Designing a nanobody against a YceI-like protein

This site asks a binder to cover exposed hydrophobic side chains while accommodating the charged groups scattered among them, across both helices and loops. The target is a lipid/polyisoprenoid-binding YceI-like domain-containing protein from Polyangiaceae, and the binder is a nanobody. All structures and effects on binding described here are computed predictions, not laboratory measurements.

Target sequence: MAELNLDPAASRLTLRTRAAGMLARLAHDLELEAKHLRGHARVEGDTWTAELQIPVESLSVAGTLRGERLDPSALSASDRGEIERRVRDEVLRGTQEVKIQASGRTRTRAEVRIVLQGAETRLSAALDTREGPGGALTVSGSCRLSLRDLKIAEIKGPLGAFKIRDDVEVRFDITLRPTST

Starting nanobody: EVQLVESGGGLVRAGGSLRLSCAASLRTFSLDKYIVGWFRQDPGKEREFVAAIKWSSGLTSYPDSVKGRFTISKDNARNAVYLQMNNLKPEDTAVYYCAVGTALFYLFNIKVYWGQGTQVTVSS

In silico complex, binder last:
Amino acid sequence: MAELNLDPAASRLTLRTRAAGMLARLAHDLELEAKHLRGHARVEGDTWTAELQIPVESLSVAGTLRGERLDPSALSASDRGEIERRVRDEVLRGTQEVKIQASGRTRTRAEVRIVLQGAETRLSAALDTREGPGGALTVSGSCRLSLRDLKIAEIKGPLGAFKIRDDVEVRFDITLRPTST
Amino acid sequence: EVQLVESGGGLVRAGGSLRLSCAASLRTFSLDKYIVGWFRQDPGKEREFVAAIKWSSGLTSYPDSVKGRFTISKDNARNAVYLQMNNLKPEDTAVYYCAVGTALFYLFNIKVYWGQGTQVTVSS
């Protein structure tokens, strides 16, 4: 059995939100970044389990999106702060961290359970797992997360002319390093 | 808080033109963080989006039903928005409402301020 810890300095997780509706062209598509991730994994043969925690206070606006292009300078510091405050207080309703449980029978696919304030969702994600120096593992991939499955209220504008798409793209690049046993 | 004053409605024959105006008043700041637009409502029907402009960029949006016939524009100095309506049709008959959204932060509940409305009647 190998045990590994997430290296926060070498790990990255981002979320991308998209607007829809007739006013979407005037709205901002956003990339948010989660920092100070924590996590632990256990690997035994072909099977593994992992737990990750995302501190909600670490969610920050990385920038706006035009298609796939990130513009990190499009919003003022004041506007970023207000978006971040509203994400914490209104969307996530004061949750202090998001808990993620993952497991698999191979290193190329994860079964993922995400828990937020008693709501949970389950999804599957393909993984690109690479070995590095010293027994380190780098795990990358993407998945789509439903806000409705996490019981997050629909975010919409007047008369439905604008809304945030329910599916949020999550991208991750996680580094795990062996622990001393 | 935002106050909206609409004008320019009236009776016009099909094929004609009208220009609606909406003056926005803000106590201490500009409209730079706002989207301003027009909605319309026939009696017994739901309000329908007509046109919007993002103040900071000037970027506009229209539904297909009015695209090419209606033009929204702004006047920074007067904090005013205009809707130029050309080639009017009887189905454009409605009460037209000016609206201002404080929705710079589109992830959340969007507060919308509405004007009182101005009647547009297009006779065949």
């Amino acid at each position: 059995m190998a045990e590994l810890n997430l290296d926060p300095a070498a790990s990255r997780l981002t979320l991308r939100t998209r607007a829809a509706g007739m006013l979407a062209r005037l709205a901002h598509d956003l990339e948010l970044e989660a920092k100070h991730l924590r996590g632990h994994a256990r690997v035994e043969g072909d099977t593994w389990t992992a737990e990750l925690q995302i501190p909600v206070e670490s969610l920050s606006v990385a920038g706006t999106l035009r298609g796939e292009r990130l513009d990190p300078s499009a919003l003022s510091a004041s506007d970023r702060g207000e978006i971040e405050r509203r994400v914490r207080d209104e969307v996530l309703r004061g949750t202090q961290e998001v808990k993620i449980q993952a497991s698999g029978r191979t290193r190329t696919r994860a079964e993922v359970r995400i828990v937020l304030q008693g709501a949970e969702t389950r999804l599957s994600a393909a993984l690109d797992t690479r070995e590095g120096p010293g027994g380190a593992l780098t795990v990358s991939g993407s998945c789509r997360l439903s806000l409705r499955d996490l019981k997050i209220a629909e975010i919409k504008g007047p008369l439905g002319a604008f809304k945030i798409r329910d599916d949020v793209e999550v991208r991750f690049d996680i580094t795990l390093r062996p622990t001393s046993t | 808080e935002v106050q909206l004053v609409e004008s320019g409605g009236g009776l016009v024959r099909a094929g004609g033109s009208l220009r609606l105006s909406c003056a926005a008043s803000l106590r201490t700041f500009s409209l730079d963080k706002y989207i301003v637009g027009w909605f319309r409502q026939d009696p017994g029907k739901e309000r329908e989006f007509v046109a919007a402009i993002k103040w900071s960029s000037g970027l506009t949006s229209y539904p297909d039903s009015v695209k090419g016939r209606f033009t929204i524009s702004k006047d920074n100095a007067r904090n005013a928005v205009y809707l130029q309506m050309n080639n009017l049709k009887p189905e454009d008959t409605a009460v037209y409402y000016c609206a201002v959204g404080t929705a710079l932060f589109y992830l959340f509940n969007i507060k919308v301020y509405w004007g009182q409305g101005t009647q547009v009647t297009v006779s065949s």

Numbering runs sequentially along each chain, without an antibody numbering scheme. Target residues are labelled as such, and all others belong to the binder. At the outset, CDR1 Lys33 pairs with target Asp79, CDR2 lies along target Arg25, Leu26 and His28, and a hydrophobic CDR3 meets target residues from Asp79 to Val91 and from Ile155 to Ile164. Each mutant is compared with the parent sequence, meaning the best design so far.

1. With p.Lys33Arg + p.Leu59Val, the modelled interaction gets weaker. Arginine preserves the CDR1 salt bridge to target Asp79, while the shorter valine in CDR2 still reaches target Leu26 but loses target Arg25. That lost reach may contribute, although the two changes cannot be separated. The parent sequence stays.

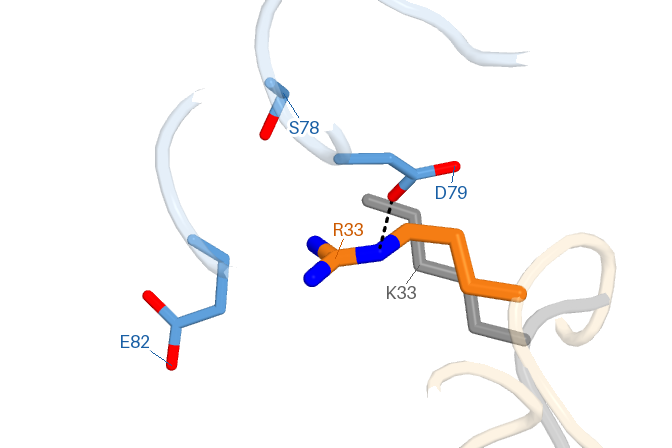
The p.Lys33Arg change near target Ser78, Asp79 and Glu82, with the old side chain gray, the new one orange and target residues blue. The close-ups each come from a single predicted structure, whose polar contacts are dashed; the text goes by what most predictions agree on, which may be fewer bonds.

2. The predicted effect of p.Lys33Leu + p.Ile35Val + p.Thr60Ser is negative. In the parent sequence, Lys33 pairs with target Asp79, Ile35 rests against target Leu26, and the Thr60 backbone hydrogen-bonds to target Arg25. The mutant cannot be placed reliably, so its contacts are unknown. Removing a charge partner and trimming a hydrophobic contact are plausible costs, and the changes are dropped.

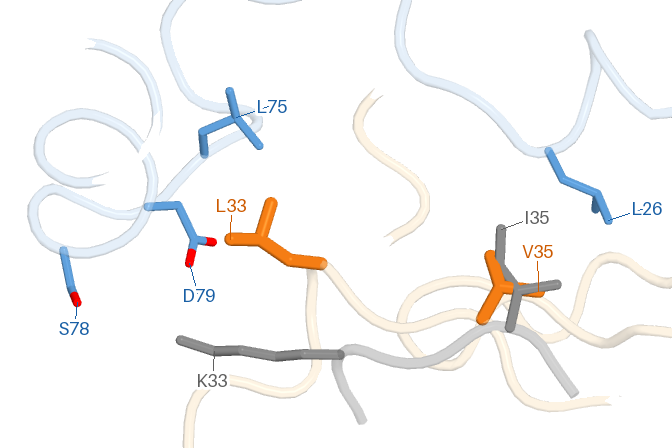
The p.Lys33Leu and p.Ile35Val changes, with target Leu26, Leu75, Ser78 and Asp79.

3. For p.Thr60Met + p.Phe105Tyr + p.Leu107Phe, the prediction is essentially unchanged. Met60 keeps the backbone bond to target Arg25. In CDR3, Tyr105 adds target Ile83 to its contact with target Glu82, and Phe107 trades target Ile164 for target Leu30 and Leu32. Leu59 meanwhile slips off the target, so gains and losses may cancel. The parent sequence is retained.

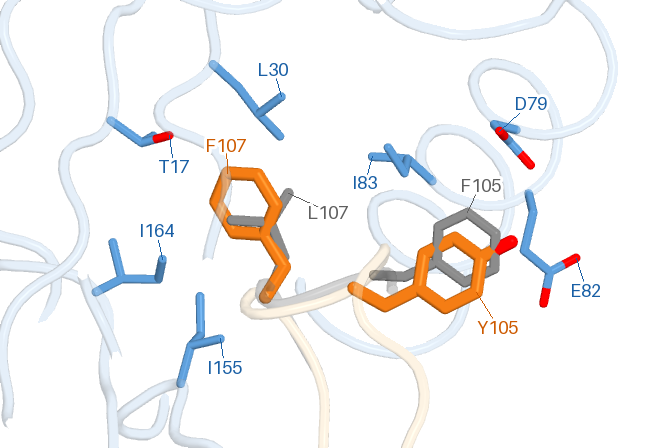
The p.Leu107Phe and p.Phe105Tyr changes, with target Thr17, Leu30, Glu82, Ile83, Ile155 and Ile164.

4. The mutant p.Lys54Arg + p.Phe105Pro comes out ahead in the prediction. In CDR2, Arg54 repeats the lysine's hydrogen bonds to target His28 and the target Leu26 backbone. The binder repositions, however, and where Phe105 lay against target Glu82, Pro105 meets target His28, Leu30 and Ile164. New backbone bonds join Ala103 to target His28 and Tyr106 to target Arg86. Proline restricts the backbone and may favor this loop shape, though arginine could also contribute. This becomes the parent sequence.

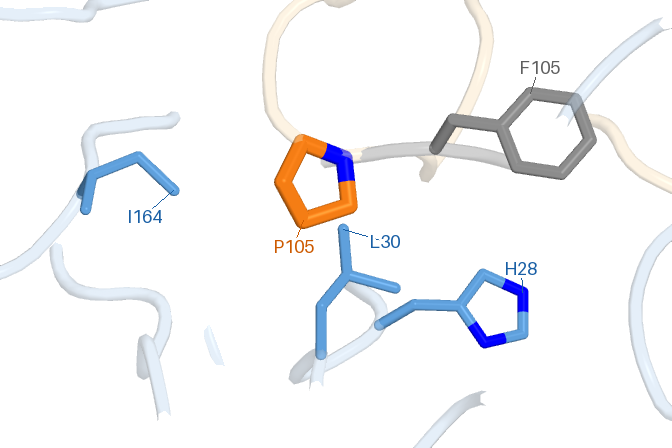
The p.Phe105Pro change with target His28, Leu30 and Ile164, the old binder superposed on the new pose.

5. Introducing p.Ala103Val + p.Pro105Arg + p.Tyr106Phe makes the modelled interaction much weaker. These CDR3 positions had supplied the backbone bonds to target His28 and Arg86, along with hydrophobic contacts including target Leu30 and Ile155. No dependable binding arrangement emerges for the mutant. A long, charged arginine may fit poorly in the proline's largely nonpolar surroundings, but that is conjecture. None of the changes is kept.

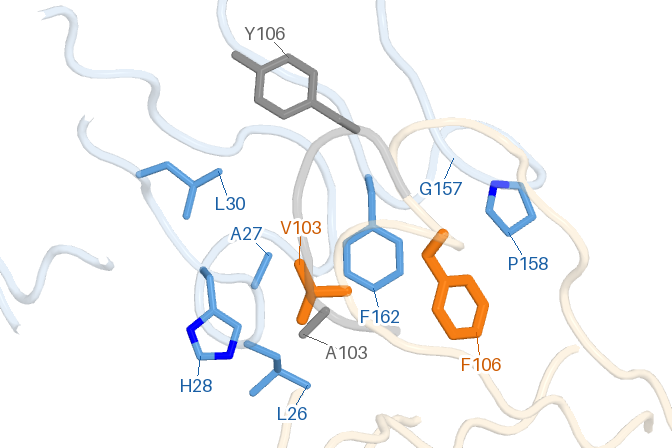
The p.Tyr106Phe and p.Ala103Val changes near target His28, Leu30 and Phe162, the mutant superposed on the earlier pose.

6. Next, p.Tyr106Leu + p.Phe108Gln + p.Asn109Met comes out behind in the prediction. Leu106 keeps the backbone bond to target Arg86 but gives up the tyrosine's contacts with target Leu30, Ile83, Val87 and Val91. Gln108 retains only target Phe162 from the phenylalanine's broad footprint, and Met109 replaces a hydrogen bond to the target Lys156 backbone with packing. CDR3 seems to lose coverage without finding a better fit, and the parent sequence stands.

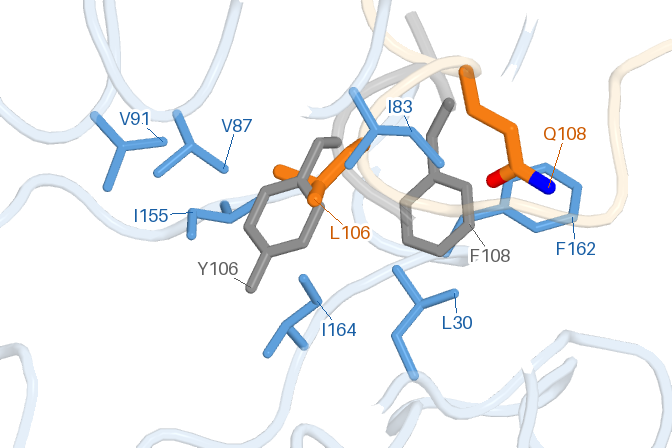
The p.Tyr106Leu and p.Phe108Gln changes, with target Leu30, Ile83, Val87, Val91, Ile155 and Phe162.

7. The pair p.Leu107Tyr + p.Lys111His has a strongly negative predicted effect. Lys111 had formed salt bridges with target Asp79 and Glu82, whereas the shorter, mostly neutral histidine finds no stable partner. Tyr107 stays beside target Glu82 and Arg86 but loses target Ile83. Leaving the acidic patch less well compensated is a likely cost, and the mutant is set aside.

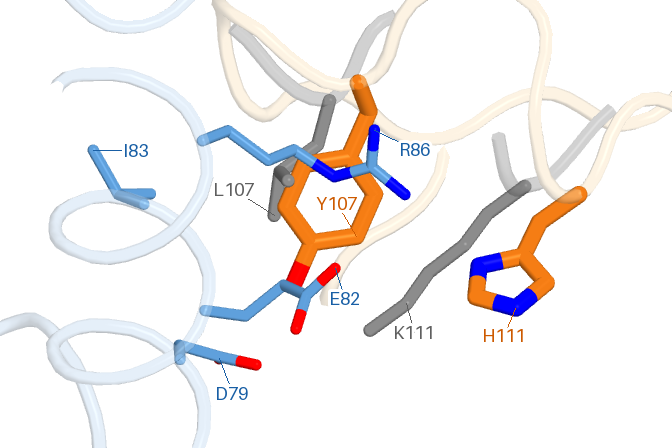
The p.Leu107Tyr and p.Lys111His changes, with target Asp79, Glu82, Ile83 and Arg86.

8. With p.Ala103Asn + p.Leu104His + p.Asn109Thr, the modelled interaction weakens sharply. Asn103 only grazes target His28, losing the alanine's backbone bond. His104 keeps target Leu75 but not target His28 or Asp79, and Thr109 lacks the bond to the target Lys156 backbone. The Tyr106 bond to target Arg86 also disappears, suggesting that CDR3 loosens along its length. The parent sequence remains.

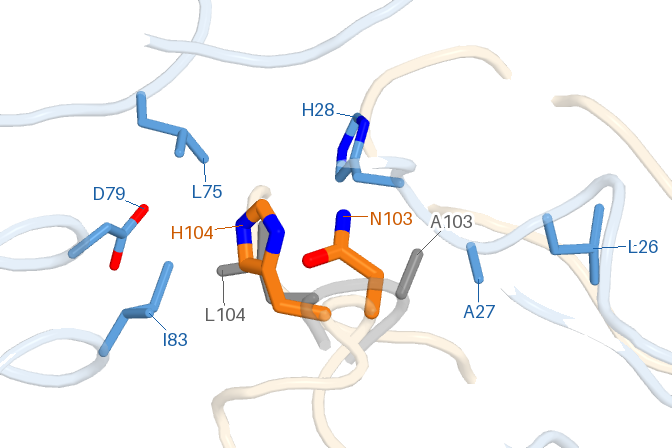
The p.Leu104His and p.Ala103Asn changes, with target Leu26, His28, Leu75 and Asp79.

9. The combination p.Arg54Gly + p.Leu104Glu leaves the prediction about level. Glycine gives up the arginine's hydrogen bonds to target Leu26 and His28, but Glu104 now bonds to that histidine, which Leu104 had merely touched. Lys33 switches from target Asp79 to the target Ala74 backbone. One polar partner for the histidine may be substituting for another. The changes are not adopted.

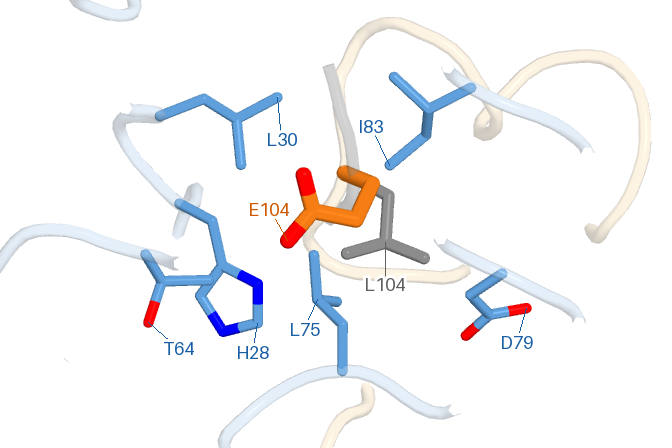
The p.Leu104Glu change, with target His28, Leu75, Asp79 and Ile83.

10. The mutant p.Leu59Arg + p.Phe108Ile falls far behind in the prediction. Arg59 gains a hydrogen bond to the target Arg25 backbone, where leucine made only glancing contact. But the binder moves, and Ile108 lies against target Glu90 and Val91, away from the phenylalanine's site around target Lys156 and Phe162. Ala103 loses its bond to target His28, and framework contacts go too. The rearrangement apparently costs more than it returns, so the parent sequence stays.

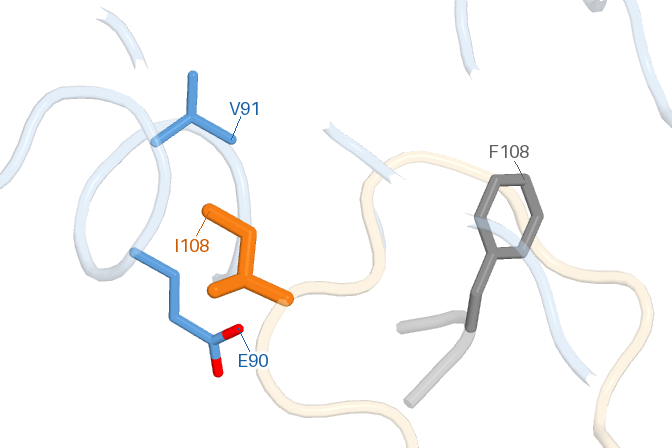
The p.Phe108Ile change with target Glu90 and Val91, the old binder superposed on the new pose.

11. With p.Leu59Ile + p.Tyr106Ser + p.Phe108Lys, the modelled interaction gets stronger. Ile59 settles against target Arg25 and Leu26, which leucine only brushed. Both aromatic side chains surrender extensive contacts, and the binder adopts a different pose. Ser106 pairs backbone to backbone with target Lys156, Lys108 sits loosely near target Glu90, and Lys33 adds a hydrogen bond to target Ser78. A small residue at 106 may let CDR3 approach the target loop closely, though no change is tested alone. All three enter the parent sequence.

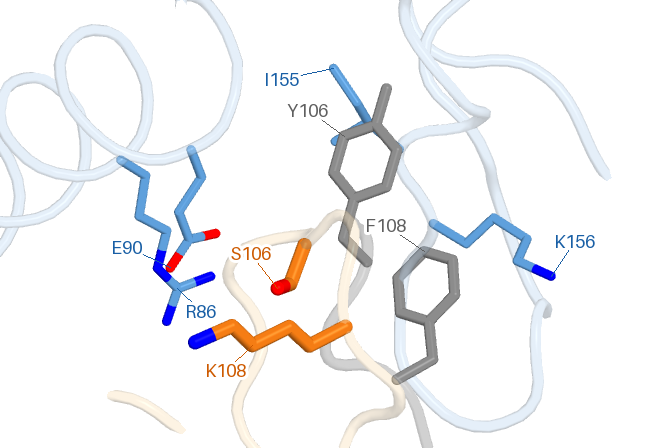
The p.Tyr106Ser and p.Phe108Lys changes with target Arg86, Glu90, Ile155 and Lys156, the old binder superposed on the new pose.

12. The predicted effect of p.Thr60Val + p.Val112Ile is negative. Val60 keeps the backbone bond to target Arg25, and Ile112 in CDR3 touches target Pro158 and Leu159 just as valine did. The contacts do not explain the decline, and the changes are discarded.

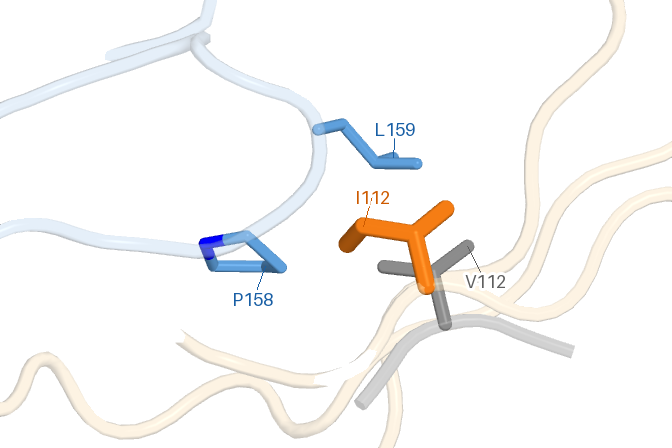
The p.Val112Ile change, with target Pro158 and Leu159.

13. Restoring three starting residues through p.Arg54Lys + p.Ile59Leu + p.Pro105Phe makes the modelled interaction far weaker. Lys54 loses target His28, and Leu59 draws back from target Arg25 and Leu26. In the current pose, Pro105 nestles among target Ile155, Lys156, Phe162 and Ile164; phenylalanine keeps only the first of these and adds target Ile83. New bonds to target Glu90 apparently cannot offset the poorer fit of both loops. The parent sequence is kept.

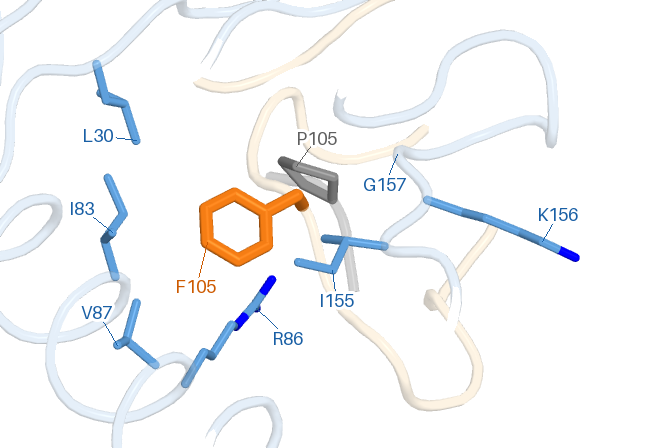
The p.Pro105Phe change, with target Ile83, Arg86, Ile155 and Lys156.

14. For p.Pro105Val + p.Ser106Leu, the predicted effect is strongly negative. Val105 preserves much of the proline's packing, but Leu106 abandons the backbone pairing with target Lys156 for a place among target Leu30, Ile83, Ile155 and Ile164. The binder is displaced, and Leu104 leaves target Glu82 and Ile83. The extra hydrophobic burial seems to come at the expense of a better loop arrangement, and the mutant is dropped.

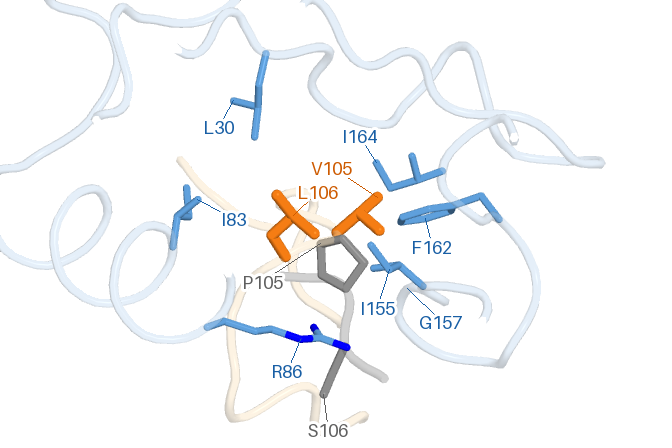
The p.Pro105Val and p.Ser106Leu changes, with target Leu30, Ile83, Arg86, Ile155 and Ile164.

15. The pair p.Leu107Thr + p.Val112Gln comes out ahead in the prediction. Thr107 keeps the leucine's contacts with target Val91, Ala153 and Ile155 but withdraws from target Glu90, which now hydrogen-bonds to Ser106 and touches Lys108. Gln112 loses target Pro158, stays against target Leu159 and adds a hydrogen bond to that leucine's backbone. The smaller threonine may make room for polar contacts, while glutamine contributes one directly. Both changes join the parent sequence.

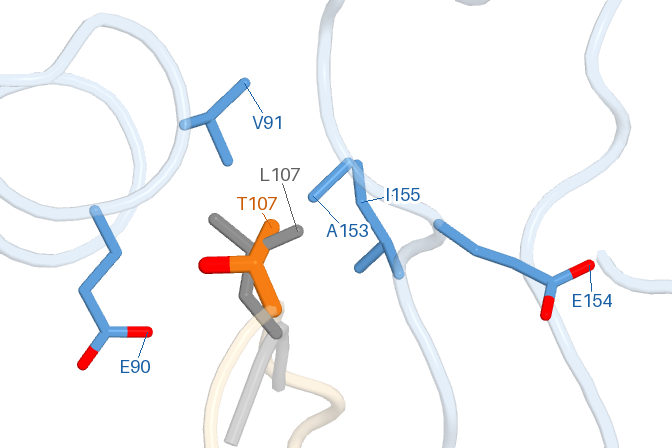
The p.Leu107Thr change, with target Glu90, Val91, Ala153 and Ile155.

16. Under p.Lys33Glu + p.Leu104Phe, the modelled interaction weakens. Glu33 loses the lysine's hydrogen bond to target Ser78 and replaces the salt bridge with a negative charge beside target Asp79. Phe104 retains the leucine's contacts and adds packing against target Arg86, so charge repulsion is the likelier cause. The parent sequence stands.

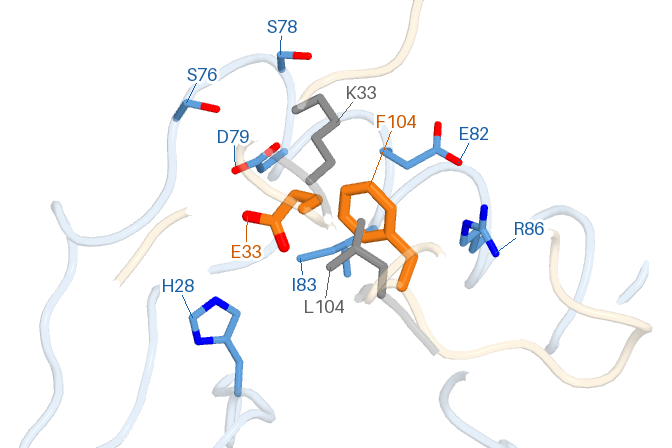
The p.Leu104Phe and p.Lys33Glu changes, with target Ser78, Asp79, Glu82, Ile83 and Arg86.

17. The mutant p.Ser106Asp + p.Thr107Phe lands well behind in the prediction. Asp106 forms a salt bridge with target Arg86, but sits close to the like charge of target Glu90 and loses the serine's bonds to target Glu90 and Lys156. Phe107 spreads onto target Arg86, Val87 and Glu90, while Leu104 loses its backbone bond to target Arg86. Repulsion and crowding probably disturb the loop together, and neither change is retained.

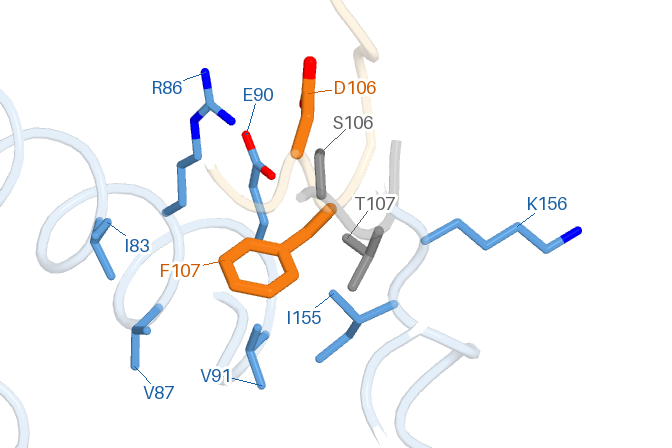
The p.Thr107Phe and p.Ser106Asp changes, with target Arg86, Val87, Glu90, Val91 and Lys156.

The best design is mutant 15, which carries p.Lys54Arg + p.Leu59Ile + p.Phe105Pro + p.Tyr106Ser + p.Leu107Thr + p.Phe108Lys + p.Val112Gln. It comes out far ahead of the starting nanobody in the prediction, with a confidently modelled interface.

Final nanobody: EVQLVESGGGLVRAGGSLRLSCAASLRTFSLDKYIVGWFRQDPGKEREFVAAIRWSSGITSYPDSVKGRFTISKDNARNAVYLQMNNLKPEDTAVYYCAVGTALPSTKNIKQYWGQGTQVTVSS

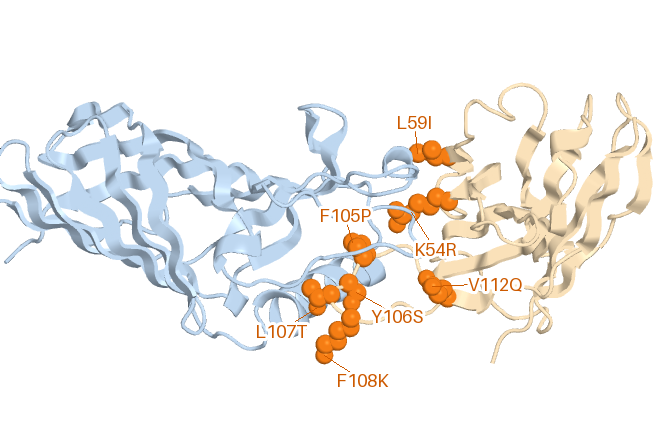
The whole final complex, with the target pale blue, the binder pale orange and side chains that differ from the start shown as orange spheres.

Because the changes always come in groups, preferences at single positions are inferences. The predictions favor lysine at 33, facing target Ser78 and Asp79, and a hydrogen-bonding partner for target His28, here Arg54. They favor hydrophobic cover for target Met22, Leu23 and Leu26, shared among Ile35, Phe49, Ala52 and Ile59, with the Thr60 backbone bonding to target Arg25.

In CDR3, the predictions favor compact residues and backbone hydrogen bonds. Leu104 and Pro105 both bond to target Arg86, with the proline tucked against target Ile155, Phe162 and Ile164. Small, polar Ser106 links target Glu90 and Lys156, Thr107 fits beside target Val91, and Lys108 lies against target Glu90. Gln112 bonds to the backbone of target Leu159, a residue also covered by Phe39, Ala99 and Trp114.

In this final pose, the predictions argue against acidic side chains at 33 or 106, beside target Asp79 and Glu90, and against added bulk from 105 to 107, even when it brings new hydrophobic contacts.